Substitutions in a minibinder against a yeast peptidylprolyl isomerase

The binder covers a pocket lined with aromatic side chains, together with a neighbouring, largely nonpolar stretch of loop and strand, on a peptidylprolyl isomerase from the Candida/Lodderomyces clade. All structures and outcomes described here are computational predictions about the interface, not laboratory measurements.

Target sequence: MKFSTVYIAFSTFVASSLASSPPSSDELKIDILNQVECKRKSQKGDTISVHYKGTLEDGTKFDSSWDRGIPLPFVIGQNQVITCWEEGLLDMCIGEKRKLWCHPSIAYGERGIGPIPPNAALIFETELVDIAGVKKEEEGEEEKKDAKGDDEEIERDEL

Starting binder sequence (64 residues): NPYGYSPALLKALMYTAAVQSPLVSDKFKKESRKYAYEYLDEHEKENGGKGAELVKKIREALAQ

This is the structural model for those sequences.
Amino acid sequence: MKFSTVYIAFSTFVASSLASSPPSSDELKIDILNQVECKRKSQKGDTISVHYKGTLEDGTKFDSSWDRGIPLPFVIGQNQVITCWEEGLLDMCIGEKRKLWCHPSIAYGERGIGPIPPNAALIFETELVDIAGVKKEEEGEEEKKDAKGDDEEIERDEL
Amino acid sequence: NPYGYSPALLKALMYTAAVQSPLVSDKFKKESRKYAYEYLDEHEKENGGKGAELVKKIREALAQ
């Protein structure tokens, strides 16, 4: 019985040090550019593929996946991308497009990186292309596919 | 698949894009490099020498 008391106290200490706050509306602004209906929306832990165009506030383009025709894959919720994306691309339907305005504090801050200067707010036009493991069609198919597209199953289920 | 690439080659391209993106953390760039190489190997095993010039360019990009 004495062992349980020690564990409880130790666990309580560790748990209290991990909290963080989501971005405020002054840091992240989300504009949904189209209406897409779906039952299954993006959530933390999903492997998603995203098309994007990134610009500075003055309209200078610094990157675009559409120019390459190849969407960017990552696991949302694992800090694989900037905080603006970690928060701004949740609860999206496949095919939904969003414009994100990112305060520099949830992007690259005072440092900048490459073509992005210090203290730059960023604007992203985004499209959720795919959620791995989410079927496009629910009938007659063993392969997972996007409900609105005819994507190969490999984009969806093994990544 | 607007490019007609094999599924593995398309995935190798996607993870190469992650390696090259300023949006991606250093940790995930390292993981994505590994995934891109694995998918390139899968492509070559299943499709032989198809797309050899693109495969070579991708390997060069990943070696940076």

In the starting model, a loop between the binder's first two helices places Leu23 among target Tyr52, Ile82, Trp85 and Phe124. Binder Tyr3, Leu13, Met14, Tyr15, Val24 and Phe28 lie along the target segment from Gly69 to Phe74. Each design is compared with its parent sequence, the best up to that point, and substitutions always refer to the binder.

1. With E38G, predicted binding is stronger. Neither glutamate nor glycine at this position in helix 2 makes a lasting contact with the target, and binder Met14 loses its contact with target Pro71. The contacts do not explain the gain. E38G enters the parent sequence.

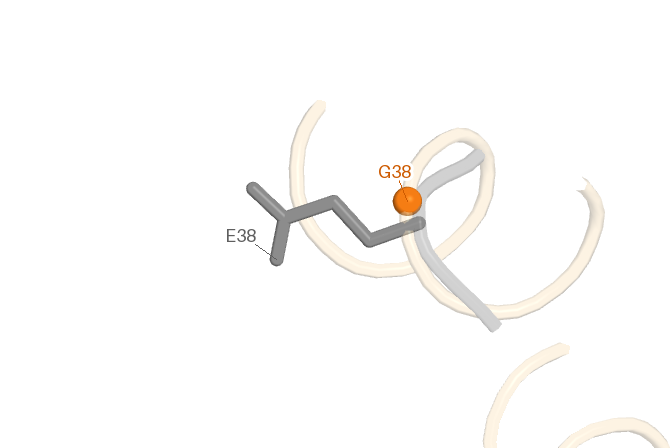
The E38G site, with no target residue near enough to draw; close-ups show the old side chain in gray, the new one in orange and target residues in blue. These views use one predicted model apiece and draw its polar contacts as dashes; some don't hold up in repeat predictions, and the text doesn't count them.

2. The Y3I/L23M/F28Q design is predicted to bind far worse. In the parent, binder Tyr3 hydrogen-bonds to the backbone of target Gly69, binder Leu23 fills the pocket, and binder Phe28 rests against target Pro73, Phe74 and Gln80. The new design cannot be placed reliably on the target, and the loss cannot be assigned to any one substitution.

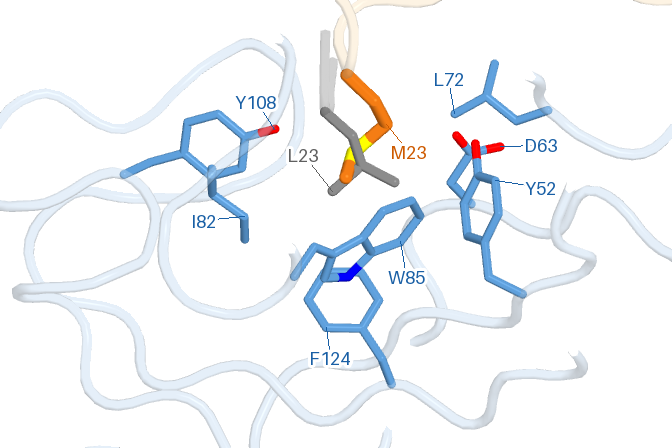
L23M with target Tyr52, Ile82, Trp85 and Phe124.

3. K27D strengthens predicted binding and is carried forward. It reverses a charge in helix 2, but neither lysine nor aspartate engages the target consistently. A longer-range electrostatic effect is possible, though the contacts offer no explanation.

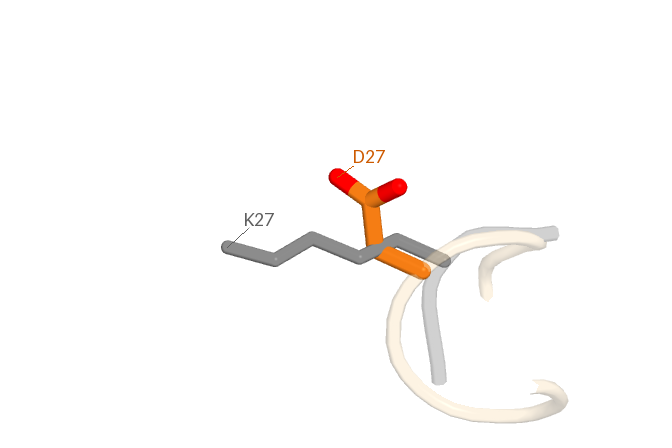
The K27D site, with no target residue close enough to show.

4. L10Q weakens predicted binding. Binder Leu10, in helix 1, touches Leu159 at the target's C terminus, whereas glutamine finds no stable partner. The position may favor a side chain with more nonpolar surface.

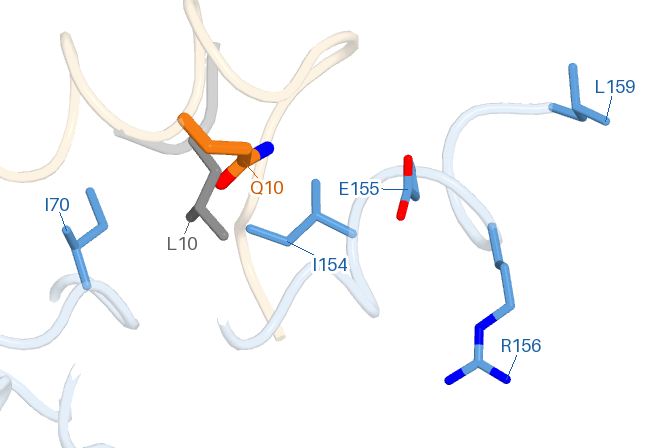
L10Q with target Ile70, Arg156 and Leu159.

5. The L23V design is predicted to bind worse. Valine keeps the backbone hydrogen bond with target Ile82 and still meets Trp85 and Phe124, but loses the contact with target Tyr52 and the hydrogen bond to Tyr108. The shorter, β-branched side chain probably fills the pocket less well, and new contacts from binder Ser21 and Pro22 do not compensate.

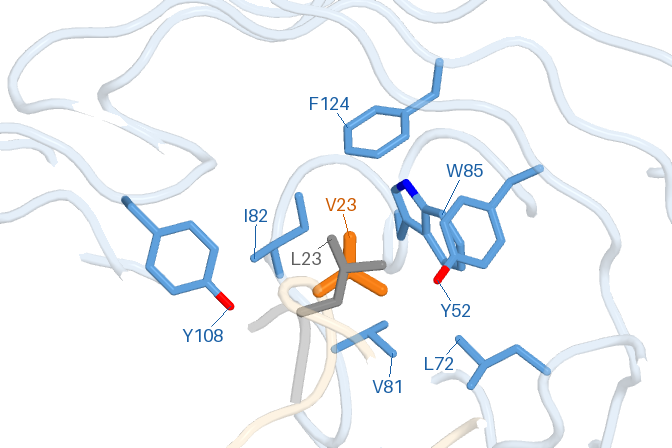
L23V with target Tyr52, Ile82, Trp85, Tyr108 and Phe124.

6. For M14E, predicted binding is weaker. Binder Met14, in helix 1, lies against target Ile70 and Pro73. Glutamate retains these contacts, reaches target Pro71 and hydrogen-bonds to target Ser49, while binder Leu23 loses its backbone bond with target Ile82. The cost of placing a charge against a nonpolar surface may outweigh the new hydrogen bond.

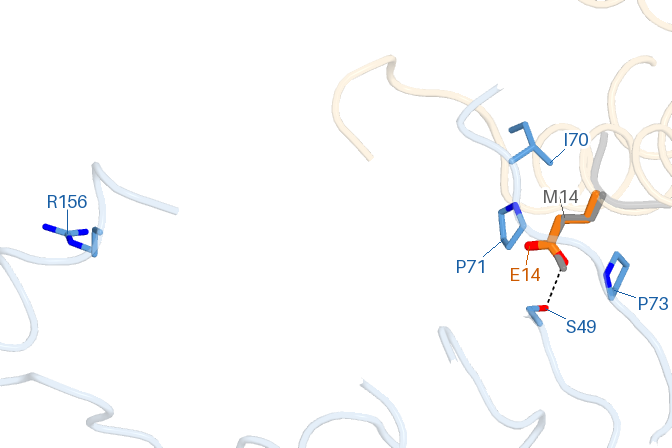
M14E with target Ser49, Ile70, Pro71 and Pro73.

7. F28Y gives weaker predicted binding. The ring, in helix 2, still meets target Pro73, Phe74 and Gln80, and the tyrosine adds a hydrogen bond to the Pro73 backbone. However, the binder shifts on the target, suggesting that the hydroxyl is accommodated at the expense of the overall fit.

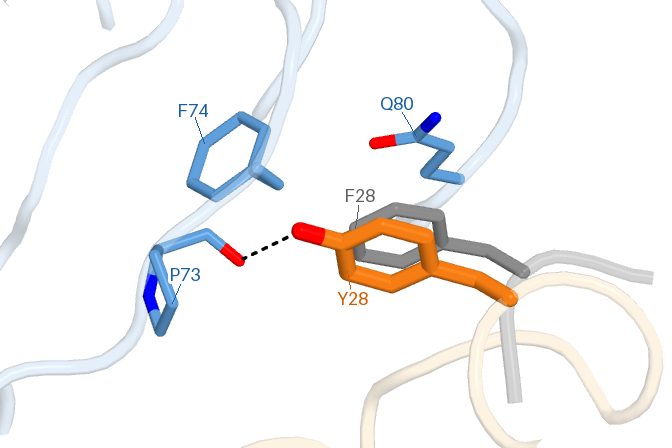
F28Y with target Pro73, Phe74 and Gln80.

8. The L10Y design is predicted to bind better and becomes the parent sequence. Where leucine touches target Leu159, tyrosine lies against target Ile70, and binder Tyr3 also gains contact with Ile70. The broad aromatic ring plausibly extends the nonpolar cover over this target loop.

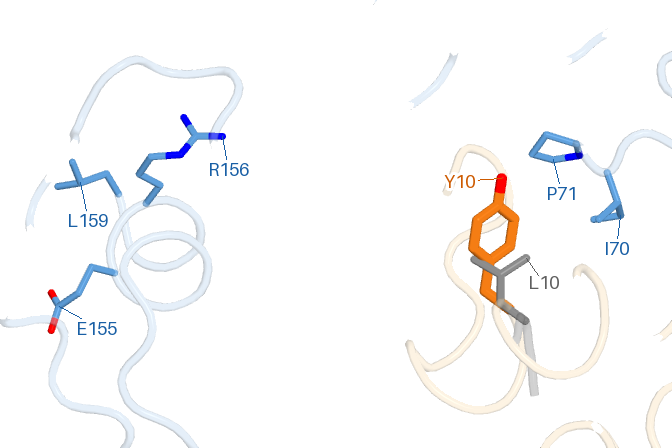
L10Y with target Ile70, Pro71 and Leu159.

9. With Q20H/Y35I/G51N, predicted binding is stronger, and all three substitutions are retained. They lie in helix 1, helix 2 and a later loop, respectively, and none holds a persistent target contact before or after. The contacts do not account for the improvement, and the share of each substitution is unknown.

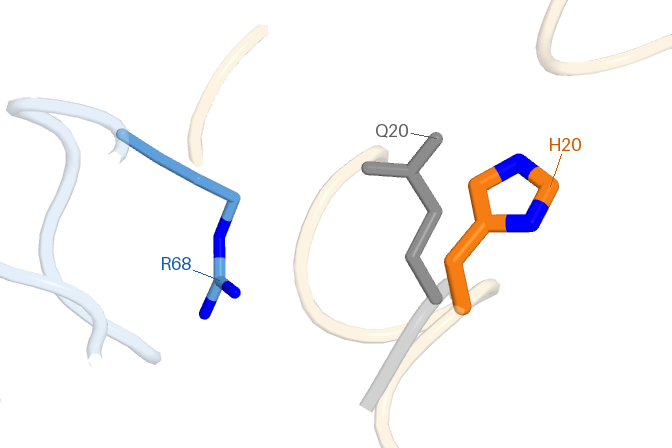
Q20H with target Arg68.

10. L23Y makes predicted binding far weaker. In the current parent, binder Leu23 contacts target Tyr52, Leu72, Trp85 and Phe124. Tyrosine gives up Trp85 and Phe124 for target Phe62 and Asp63, hydrogen-bonding to the latter. The binder moves, and its Tyr3 loses the bond to target Gly69. The ring seems too large or too polar for the space that leucine occupies.

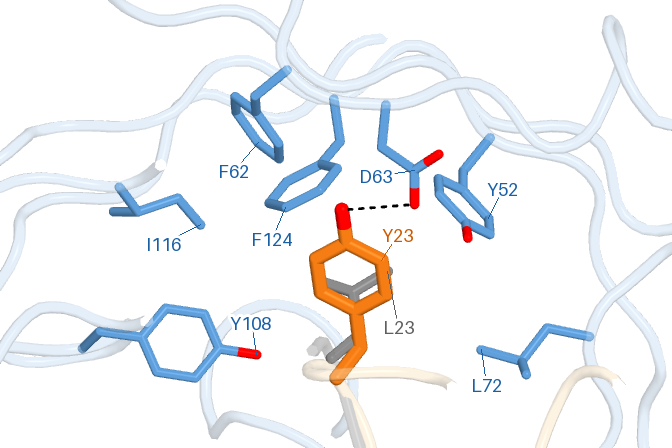
L23Y with target Tyr52, Phe62, Asp63, Leu72 and Phe124.

11. The A18M design is predicted to bind far worse. Binder Ala18, in helix 1, only grazes target Leu72 and Pro73, whereas methionine presses against both and against Phe74. Binder Leu23 and Val24 lose target Leu72, and binder Phe28 loses target Pro73. The larger side chain probably acts as a wedge, holding its neighbours away from the strand.

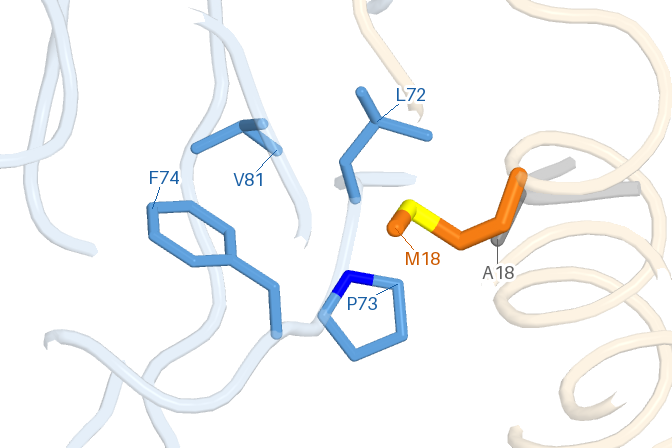
A18M with target Leu72, Pro73, Phe74 and Val81.

12. With V24K, predicted binding is much weaker. Val24, in the binder's pocket loop, sits against target Leu72, and with lysine no dependable binding arrangement emerges. A long, charged side chain is likely a poor match for this nonpolar site.

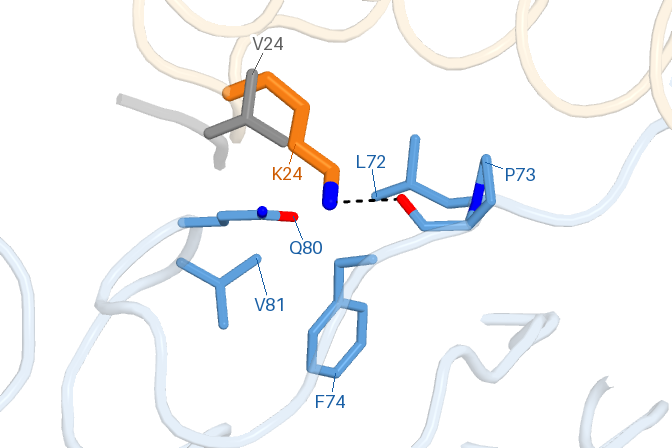
V24K with target Leu72, Pro73, Phe74, Gln80 and Val81.

13. L23A weakens predicted binding. Alanine still touches target Trp85 but loses Tyr52, Leu72 and Phe124, and binder Phe28 parts from target Pro73. The alanine backbone gains hydrogen bonds with target Ile82 and Tyr108, which apparently cannot make up for an underfilled pocket.

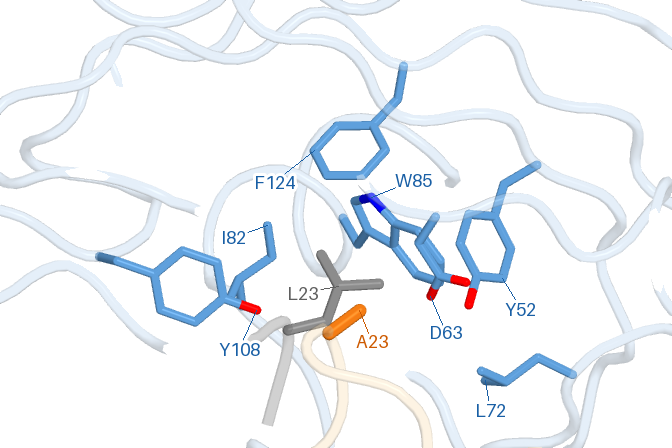
L23A with target Tyr52, Leu72, Ile82, Trp85, Tyr108 and Phe124.

14. P22I leaves predicted binding about the same. Like proline at this loop position, isoleucine hydrogen-bonds through its backbone to target Tyr108, and it adds contacts with target Phe62, Ile113 and Ile116. Binder Tyr3 switches its hydrogen bond from target Gly69 to Arg68. The extra packing may be offset by the loss of proline's rigidity, and the parent sequence is kept.

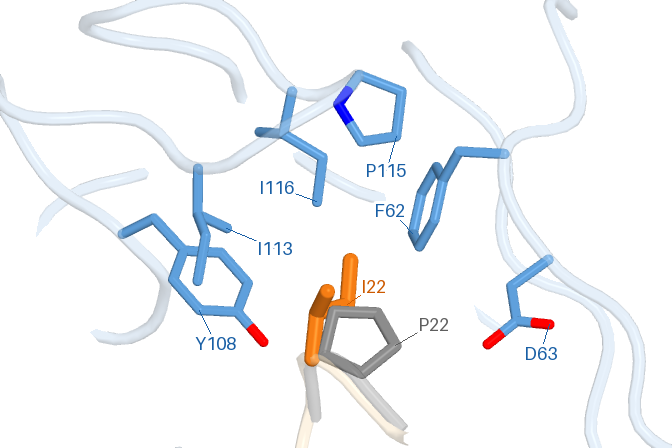
P22I with target Phe62, Tyr108, Ile113 and Ile116.

15. The P22V design is predicted to bind about as well as the parent. Valine preserves the bond to target Tyr108 and adds contact with target Ile113, while binder Tyr3 again moves to target Arg68. The backbone may matter more here than the choice among these nonpolar side chains. Proline stays.

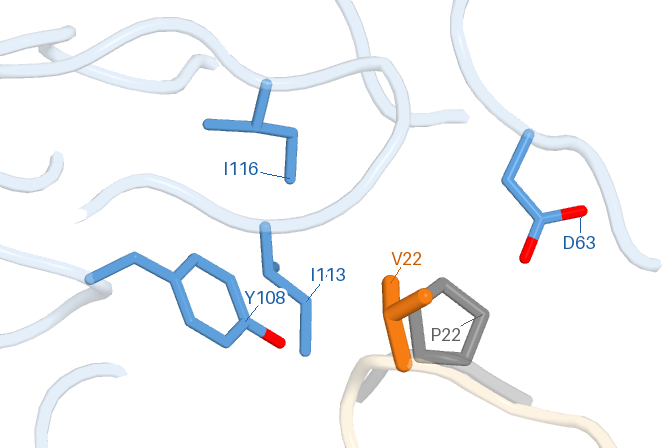
P22V with target Asp63, Tyr108, Ile113 and Ile116.

16. For M14S/L23P/S25Y, predicted binding is far weaker. Binder Ser14 keeps target Pro73 but lacks methionine's contacts with Ile70 and Pro71. Binder Pro23 stays in the pocket but loses target Leu72. Binder Tyr25 keeps serine's backbone bond with target Gln80 and spreads over target Asn79 to Ile82. Lost packing along the Ile70 to Pro73 stretch of the target may outweigh the additions, but the individual effects cannot be separated.

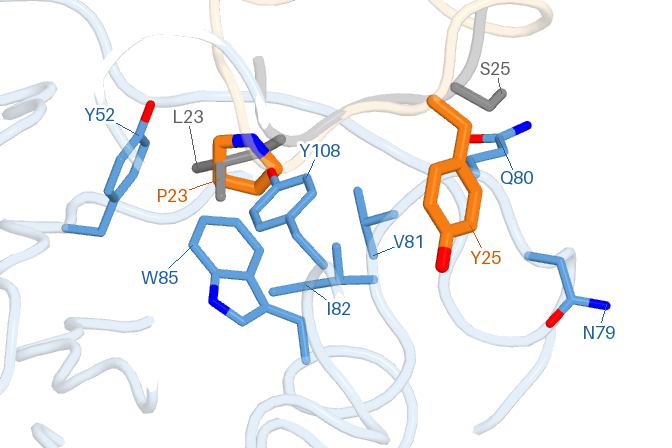
L23P and S25Y with target Tyr52, Asn79, Gln80, Val81, Ile82 and Trp85.

17. With E31Q, predicted binding is essentially unchanged, and the substitution is not adopted. Both glutamate and glutamine at this helix 2 position merely brush target Gln80, so the charge seems to matter little.

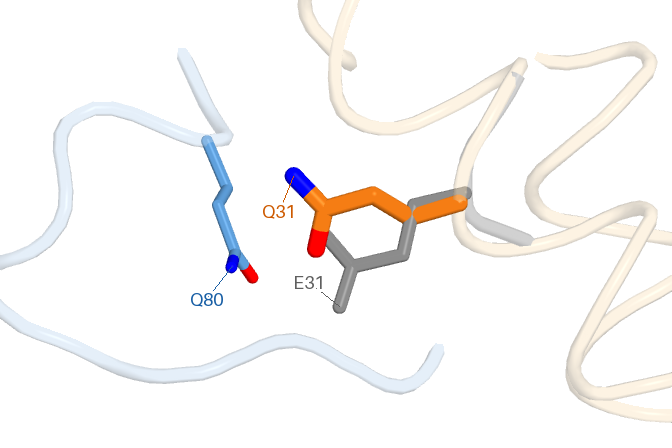
E31Q with target Gln80.

The best sequence is design 9, which carries L10Y/Q20H/K27D/Y35I/E38G/G51N. It is predicted to bind far better than the start, and its interface is modelled with confidence.

Final binder sequence: NPYGYSPALYKALMYTAAVHSPLVSDDFKKESRKIAYGYLDEHEKENGGKNAELVKKIREALAQ

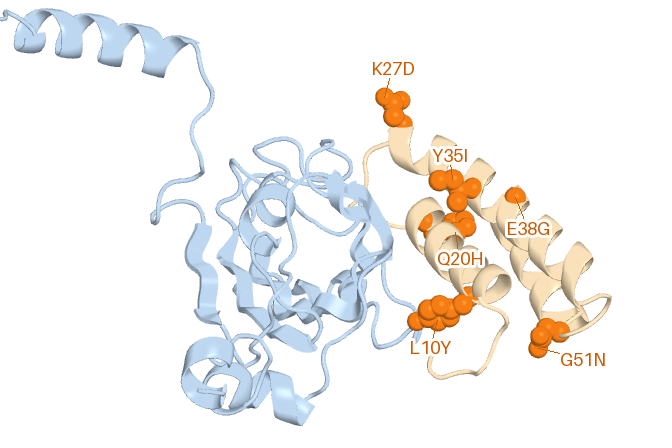
The final complex, with the target in pale blue, the binder in pale orange and the side chains that differ from the start as orange spheres.

The predictions favor a binder that places a medium-sized aliphatic side chain in the pocket formed by target Tyr52, Trp85 and Phe124. Leucine is the best of those tried at binder position 23, ahead of the smaller alanine and valine and far ahead of tyrosine. On either side, the backbones of binder residues 22 and 25 hydrogen-bond to target Tyr108 and Gln80, and position 22 accepts proline, valine or isoleucine.

Along target Ile70 to Phe74, the predictions favor nonpolar and aromatic cover from binder Tyr10, Met14, Val24 and Phe28, with a small residue at 18. Binder Tyr3, Leu13 and Tyr15 also meet this surface, though none is varied alone. The changes to avoid are charge at binder positions 14 and 24, bulk at 18 and an added hydroxyl at 28, and a new hydrogen bond does not by itself signal stronger predicted binding. Away from direct contact, binder Asp27, Gly38 and the His20/Ile35/Asn51 combination are favored for reasons the interface does not reveal.